# Interface replacements in a nanobody designed against L-dopachrome isomerase

Target, L-dopachrome isomerase from Eubacteriales: MPYISTKTNITIPKEKELIIKERLGKAIAILPGKSESWLMLSFEGDVSLYFQGKSDKPIAFVEVKLFGKSGNEAYNKLTSEISNILKEELSIDPGQIYVKYEEVSHWGYNGSNF

Starting nanobody: DVQLVESGGGLVQPGGSLRLSCAASGFTFSDYHMGWFRQAPGKEREFIGAIQAKVPLTYYAISERGRFTISRDNSKNTLYLQMNSLRPEDTAVYYCAALRPSPRAYFLESDFQYWGQGTLVTVSS

Co-folded model of the target and the binder:
Amino acid sequence: MPYISTKTNITIPKEKELIIKERLGKAIAILPGKSESWLMLSFEGDVSLYFQGKSDKPIAFVEVKLFGKSGNEAYNKLTSEISNILKEELSIDPGQIYVKYEEVSHWGYNGSNF
Amino acid sequence: DVQLVESGGGLVQPGGSLRLSCAASGFTFSDYHMGWFRQAPGKEREFIGAIQAKVPLTYYAISERGRFTISRDNSKNTLYLQMNSLRPEDTAVYYCAALRPSPRAYFLESDFQYWGQGTLVTVSS
């Protein structure tokens, strides 16, 4: 049960959002036991973002929330893949990307918790 | 009174080049994403690409094959389209358009608030 949200200070073209959605769907399997079947995604373009006090380069802040835990090695691989996806599809330098992970112990679906 | 005025269209032979300009007035040019569209006779208007307002980033439609380059000069309030290796299929009316950035913008035609009247490019052998 993973959720990935992406915020960026650039406009995300519709065609690119669909490609990124597909690539993130494949990438979530890097986390053991996670799959696109349980993945939720959100995107926010043209948001006000500052990094190192500046906003004159493309910036992205990515949050990955998951039920349960995964290992540090899996998180590092997913960070690499997310960074590559945003670099290739949106031309955002990986040095302008944060990927944040949150392990949660309470997750609801279909009217009840797991 | 917002105005976008395209210029530089005309008749060109296949394989030739043209540079289109779009002069903007009546709004803060540097705050807007700027885009190019074209409409061939009997066809729907087609997105070519857009250049972002605040970052040096240009996006081209996936159908674009690298023959066109979009640039802007904020000091002159002018958007440009450099077209190379022109083909008869490039014959169309070319439009510039302006988009105010928002979280709901996707570079869809409906996202652009201001439009020029267009300039005709004819590519014929």

The target site comprised a loop and adjoining helix from Asn9 to Glu17, a strand end and loop from Phe43 to Asp46, and a loop from Ser55 to Pro58. Residues are numbered sequentially along each chain, without an antibody numbering scheme. All structures were computed, and every statement about binding rests on prediction rather than measurement. Each variant was built from and compared with the template, the best design up to that point.

## The helix and the Gly45–Asp46 loop

Y59M/Y106D/F107T greatly decreased predicted affinity. In the starting binder, Tyr59 of CDR2 lay against target Pro13 and Lys16 and hydrogen-bonded to Glu15. In CDR3, Tyr106 bonded to target Glu17 and the Lys14 backbone, while Phe107 covered target Thr11 and Pro13. The variant could not be placed reliably, and the effects of removing the three aromatic rings could not be separated.

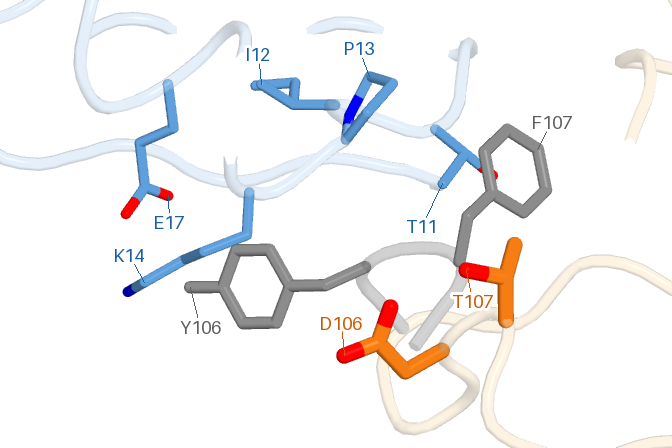
Y106D/F107T beside target Thr11, Pro13, Lys14 and Glu17, with old side chains in gray, new ones in orange and target residues in blue. These views use one predicted model apiece and draw its polar contacts as dashes; a bond that most other predictions lack is treated as absent in the text.

P103H, in CDR3, was predicted to bind better and became the template. Proline had only grazed target Gly45 and Asp46, whereas histidine hydrogen-bonded to the Gly45 backbone and rested against Val47. Its polar ring probably made fuller use of this loop.

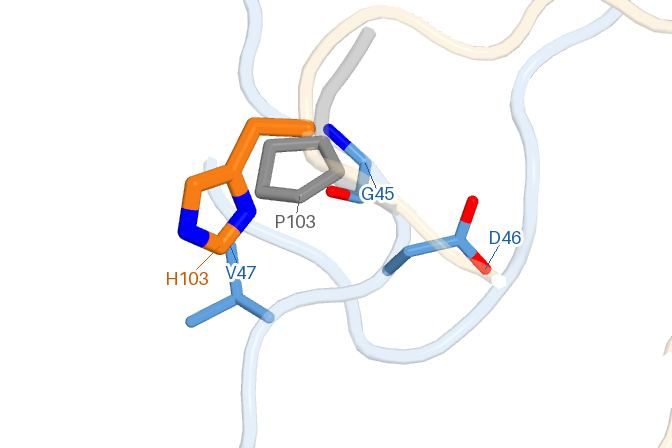
P103H with target Gly45, Asp46 and Val47.

T58A/H103P/Y106R produced a large increase in predicted affinity and was carried forward. Binder Arg106 kept the backbone hydrogen bond with target Lys14 and added a salt bridge to Glu17, a hydrogen bond to the Phe43 backbone and packing against Ile12. The restored Pro103 now made a main-chain hydrogen bond with target Gly45. The backbone of binder framework residue Ile62 also bonded to target Glu15, and binder Leu108 gained contact with target Lys14. Binder position 58 had no stable contact before or after. A long, cationic arginine joining two target segments was a plausible source of the gain, although this variant did not isolate it.

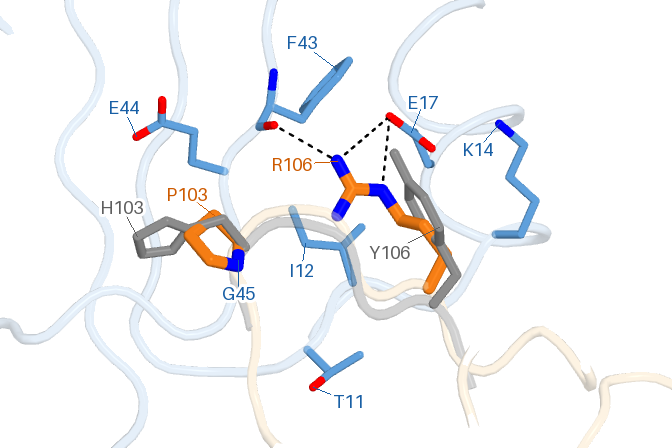
H103P/Y106R with target Ile12, Lys14, Glu17, Phe43 and Gly45.

With L108H, predicted affinity decreased. The CDR3 leucine had lain against target Lys14, but histidine found no lasting contact, and the bond from binder Ile62 to target Glu15 disappeared. The hydrocarbon stem of the lysine may have favored a nonpolar neighbor.

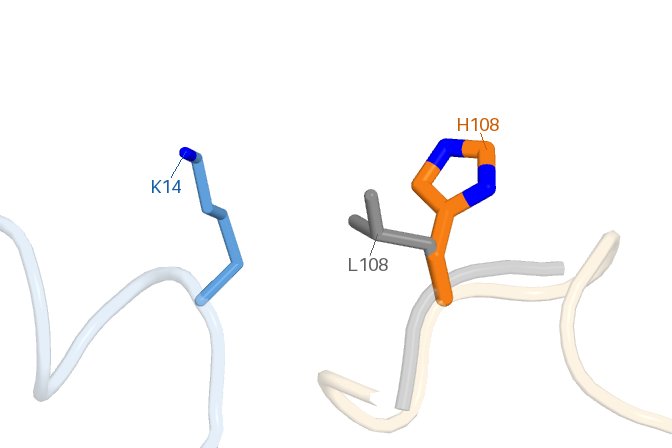
L108H beside target Lys14.

## CDR2 and the Ser55–Pro58 loop

K54R left predicted affinity essentially unchanged and was not adopted. The binder lysine had only brushed target Asp56, and arginine remained at the fringes of Asp46, Ser55 and Asp56. Neither formed a salt bridge, and added packing of binder His33 against target Asp46 brought no evident benefit.

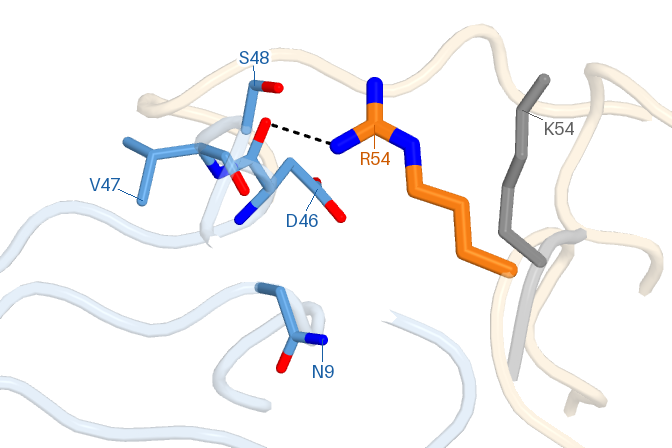
K54R with target Asn9, Asp46, Val47 and Ser48.

V55Q increased predicted affinity, giving a new template. Glutamine preserved the packing of valine against target Ile10, Lys57 and Pro58 and added a hydrogen bond to the backbone of target Ser55. Its length and amide tip apparently allowed a polar contact that valine could not offer.

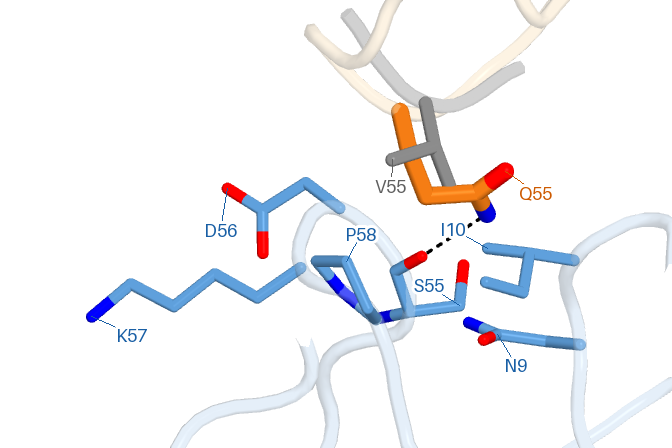
V55Q with target Ile10, Ser55, Lys57 and Pro58.

The D31S/Q55V/P103G variant was predicted to bind worse. Valine gave up the bond to target Ser55, glycine lost the main-chain bond with target Gly45, and binder Arg106 no longer packed against target Ile12. Position 31, in CDR1, made no persistent contact in either form. Both lost bonds, along with a more flexible CDR3, may have contributed.

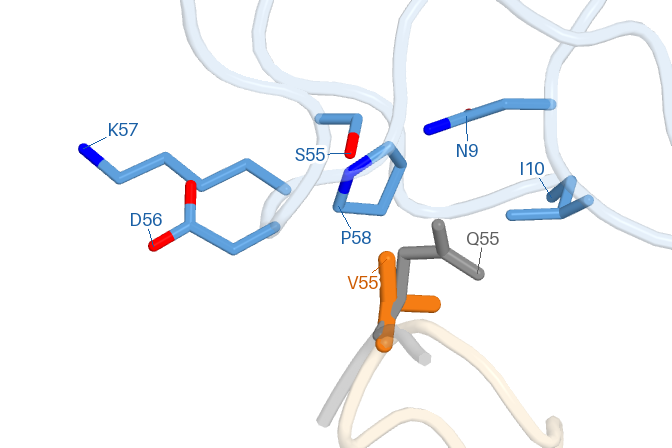
Q55V with target Ile10 and the Ser55–Pro58 loop.

Predicted affinity also fell with Q55F. Phenylalanine spread over target Asn9, Ile10, Asp56, Lys57 and Pro58, and binder Pro103 gained contact with target Glu44. However, the bond to target Ser55 was lost, as was that from binder Gln52 to the target Thr11 backbone. Broader packing seemingly did not compensate for these hydrogen bonds.

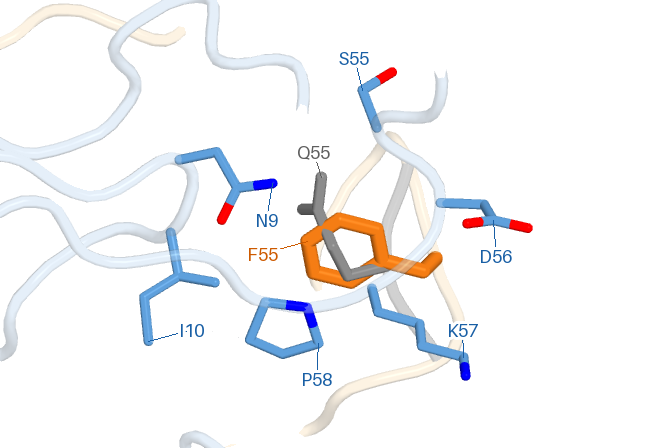
Q55F with target Asn9, Ile10 and the Ser55–Pro58 loop.

## CDR3 and its neighboring contacts

Y59P/R106E/F107E was predicted to bind far worse. No dependable bound arrangement emerged, so the new contacts were unknown. Glutamate at binder position 106 would be expected to repel target Glu17, the former salt-bridge partner of arginine. The other replacements removed both aromatic rings from target Pro13, and any of the three could have contributed.

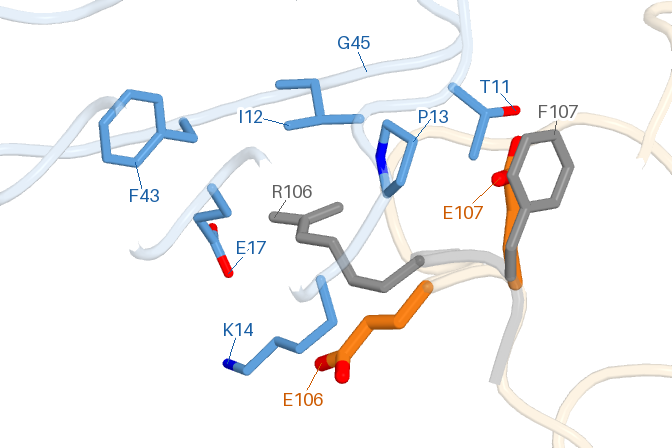
R106E/F107E, overlaid on the template's pose, with target Thr11, Pro13, Lys14, Glu17 and Phe43.

S102F lowered predicted affinity. The backbone of binder Ser102 had hydrogen-bonded to target Asp46, whereas phenylalanine only skimmed Gly45 and Asp46. Binder Arg106 also lost its contacts with target Ile12 and Phe43, although binder Gln55 gained one with target Asn9. Because the bond lost at position 102 belonged to the main chain, the bulky ring probably acted by shifting CDR3.

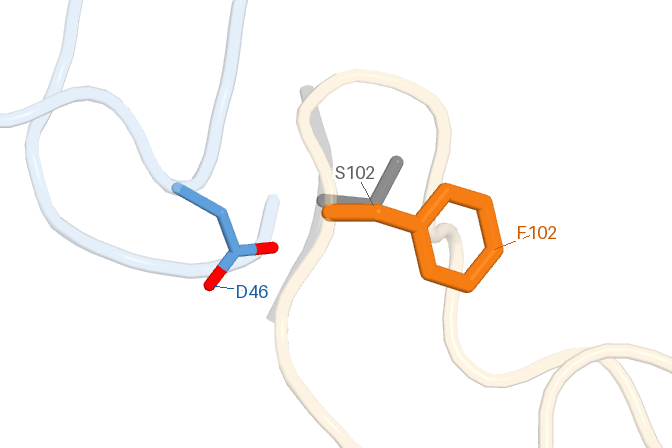
S102F beside target Asp46.

A large decrease in predicted affinity followed Q55V/P103G/L108S. The bonds to target Ser55 and Gly45 were again lost, and the short, polar Ser108 scarcely reached target Lys14. The drop exceeded that of D31S/Q55V/P103G, which, together with L108H, suggested that leucine packing at binder position 108 mattered.

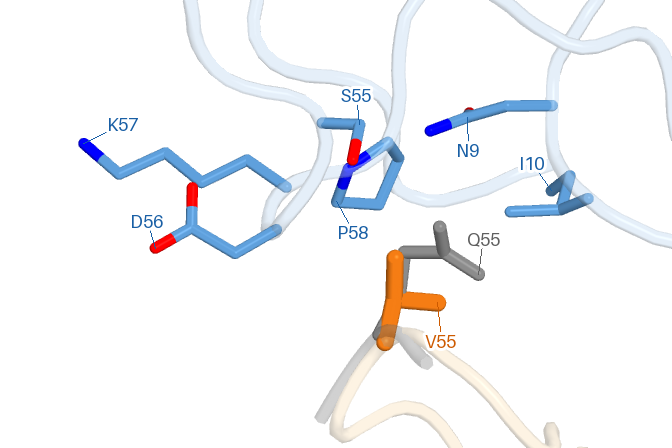
Q55V with target Ile10, Ser55, Asp56, Lys57 and Pro58.

A105G sharply reduced predicted affinity. Binder Ala105 had made only marginal contact with target Thr11, Ile12 and Asp46, yet the glycine variant could not be positioned with confidence. Direct contacts did not explain so large an effect. The methyl group may have restricted CDR3 to a suitable shape.

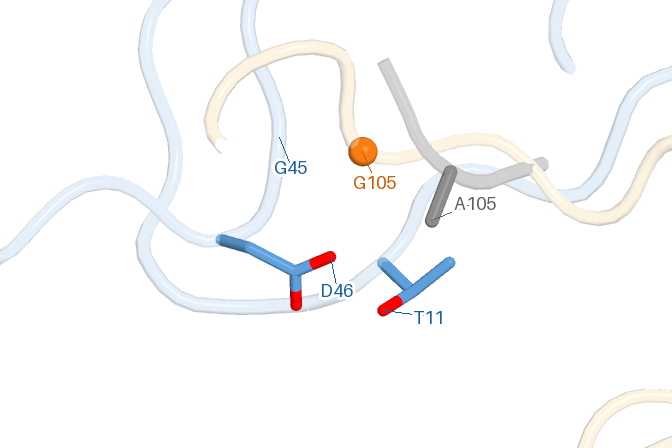
A105G with target Thr11, Gly45 and Asp46.

## The surface from Thr11 to Glu17

Y59I was predicted to bind worse than the template. Isoleucine still met target Pro13 but lacked the contact with Lys16 and the hydrogen bond to Glu15, while binder Gln55 picked up target Asn9. Hydrophobicity alone appeared not to replace the reach and hydroxyl group of tyrosine.

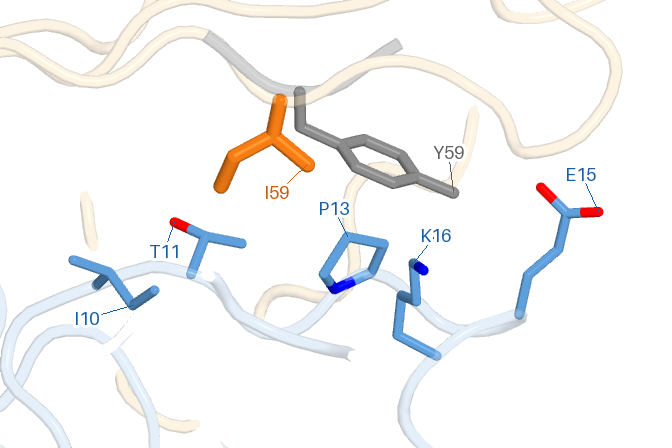
Y59I with target Pro13, Glu15 and Lys16.

Predicted affinity dropped steeply with R106L. Leucine retained only the packing and backbone bond at target Lys14, leaving Ile12, Glu17 and Phe43 without their arginine partner. The backbone bonds from binder Ser102 and Pro103 to target Asp46 and Gly45 also disappeared, suggesting that arginine had helped seat the neighboring part of CDR3.

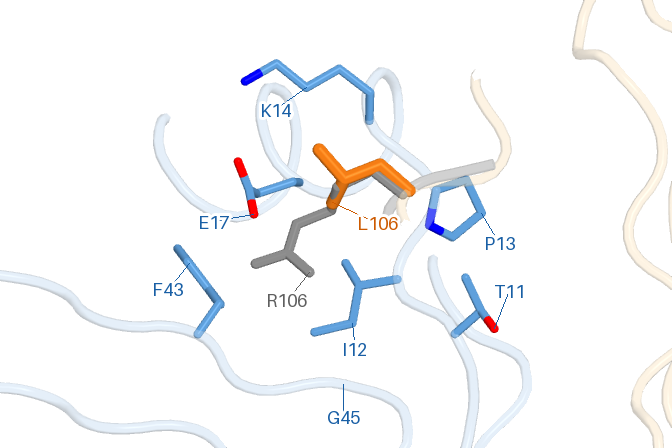
R106L with target Ile12, Lys14, Glu17, Phe43 and Gly45.

The CDR1 replacement H33L likewise caused a large decrease in predicted affinity. Histidine had hydrogen-bonded to target Thr11 and Asp46. Leucine merely lay against Thr11, as binder Gln52 now did too. The target hydroxyl and carboxylate probably needed a polar partner here.

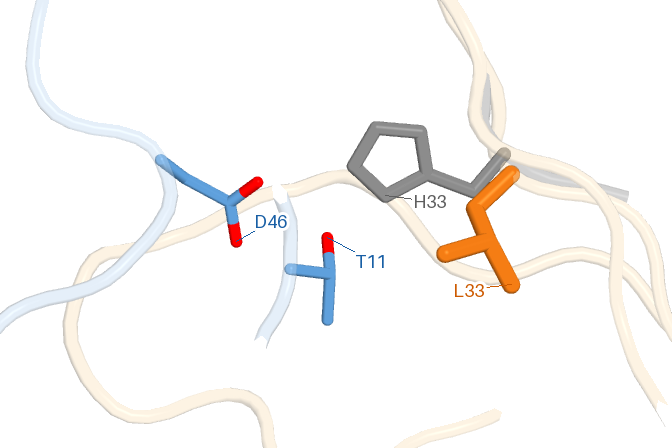
H33L with target Thr11 and Asp46.

For A105V, the prediction was weaker binding. Valine touched the same target residues as lightly as alanine had, but binder Ser102 and Pro103 lost their backbone bonds to the target, and binder Arg106 lost contact with target Ile12. Taken with A105G, this suggested that the loop conformation tolerated neither branching nor extra freedom at this position.

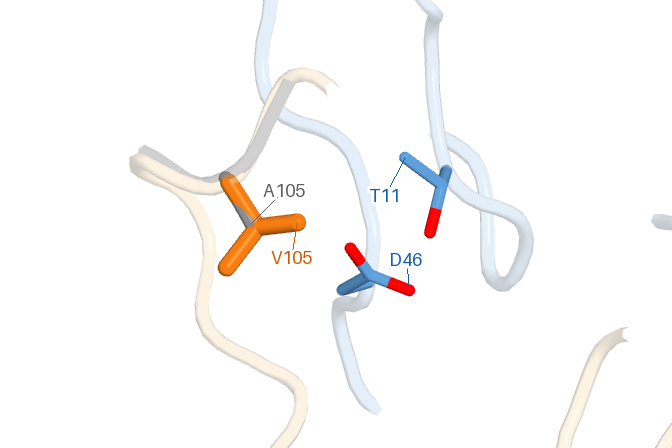
A105V with target Thr11 and Asp46.

R106M decreased predicted affinity, though less severely than R106L. Methionine kept the backbone bond with target Lys14 and lay along Pro13, Lys14 and Glu17, perhaps imitating the arginine stem better than leucine did. It supplied neither the salt bridge nor the bond to target Phe43, and the backbone bonds of binder Ser102 and Pro103 were again lost.

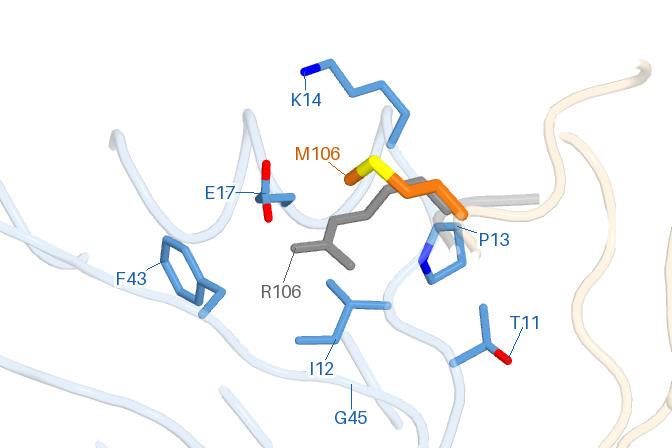
R106M with target Pro13, Lys14, Glu17 and Phe43.

## The whole interface

The best design was the template established by V55Q. It differed from the starting nanobody by V55Q/T58A/Y106R and was predicted to bind far better, with a confidently modelled interface.

Final nanobody: DVQLVESGGGLVQPGGSLRLSCAASGFTFSDYHMGWFRQAPGKEREFIGAIQAKQPLAYYAISERGRFTISRDNSKNTLYLQMNSLRPEDTAVYYCAALRPSPRARFLESDFQYWGQGTLVTVSS

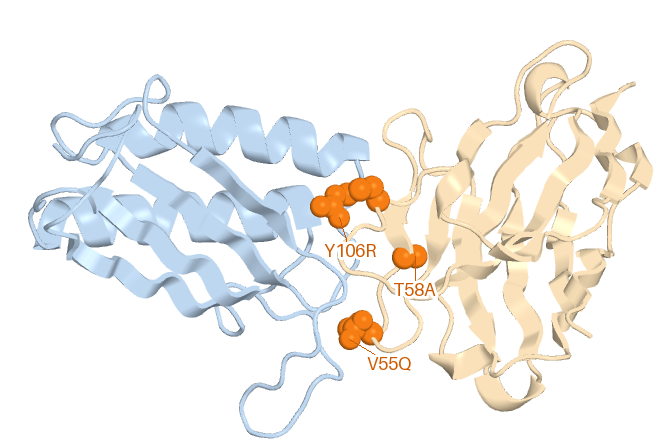
The final complex, with the target in pale blue, the binder in pale orange and the V55Q/T58A/Y106R side chains as orange spheres.

The predictions favored a binder that joined the three target segments through polar contacts. Binder position 106 was best served by a long, positive arginine reaching target Glu17 and the Phe43 backbone, position 33 by histidine bonding to target Thr11 and Asp46, and position 55 by glutamine bonding to the target Ser55 backbone. Around these, the models preferred tyrosine at 59 against target Pro13, Glu15 and Lys16, and nonpolar leucine at 108 against target Lys14. Binder Gln52, Leu57, Ile62, Pro101 and Phe107 also made contacts but were never varied individually.

Within CDR3, the compact Ser102, Pro103 and Ala105 appeared to support backbone bonding to the target Gly45–Asp46 loop, although histidine at 103 was preferred to proline while tyrosine occupied 106. The predictions disfavored nonpolar substitutes for the hydrogen-bonding side chains, polar residues at 108, added bulk at 102 or 105, and glycine at 105. Combinations containing glycine at 103, or an acidic residue at 106 with loss of the rings at 59 and 107, were also predicted to bind worse.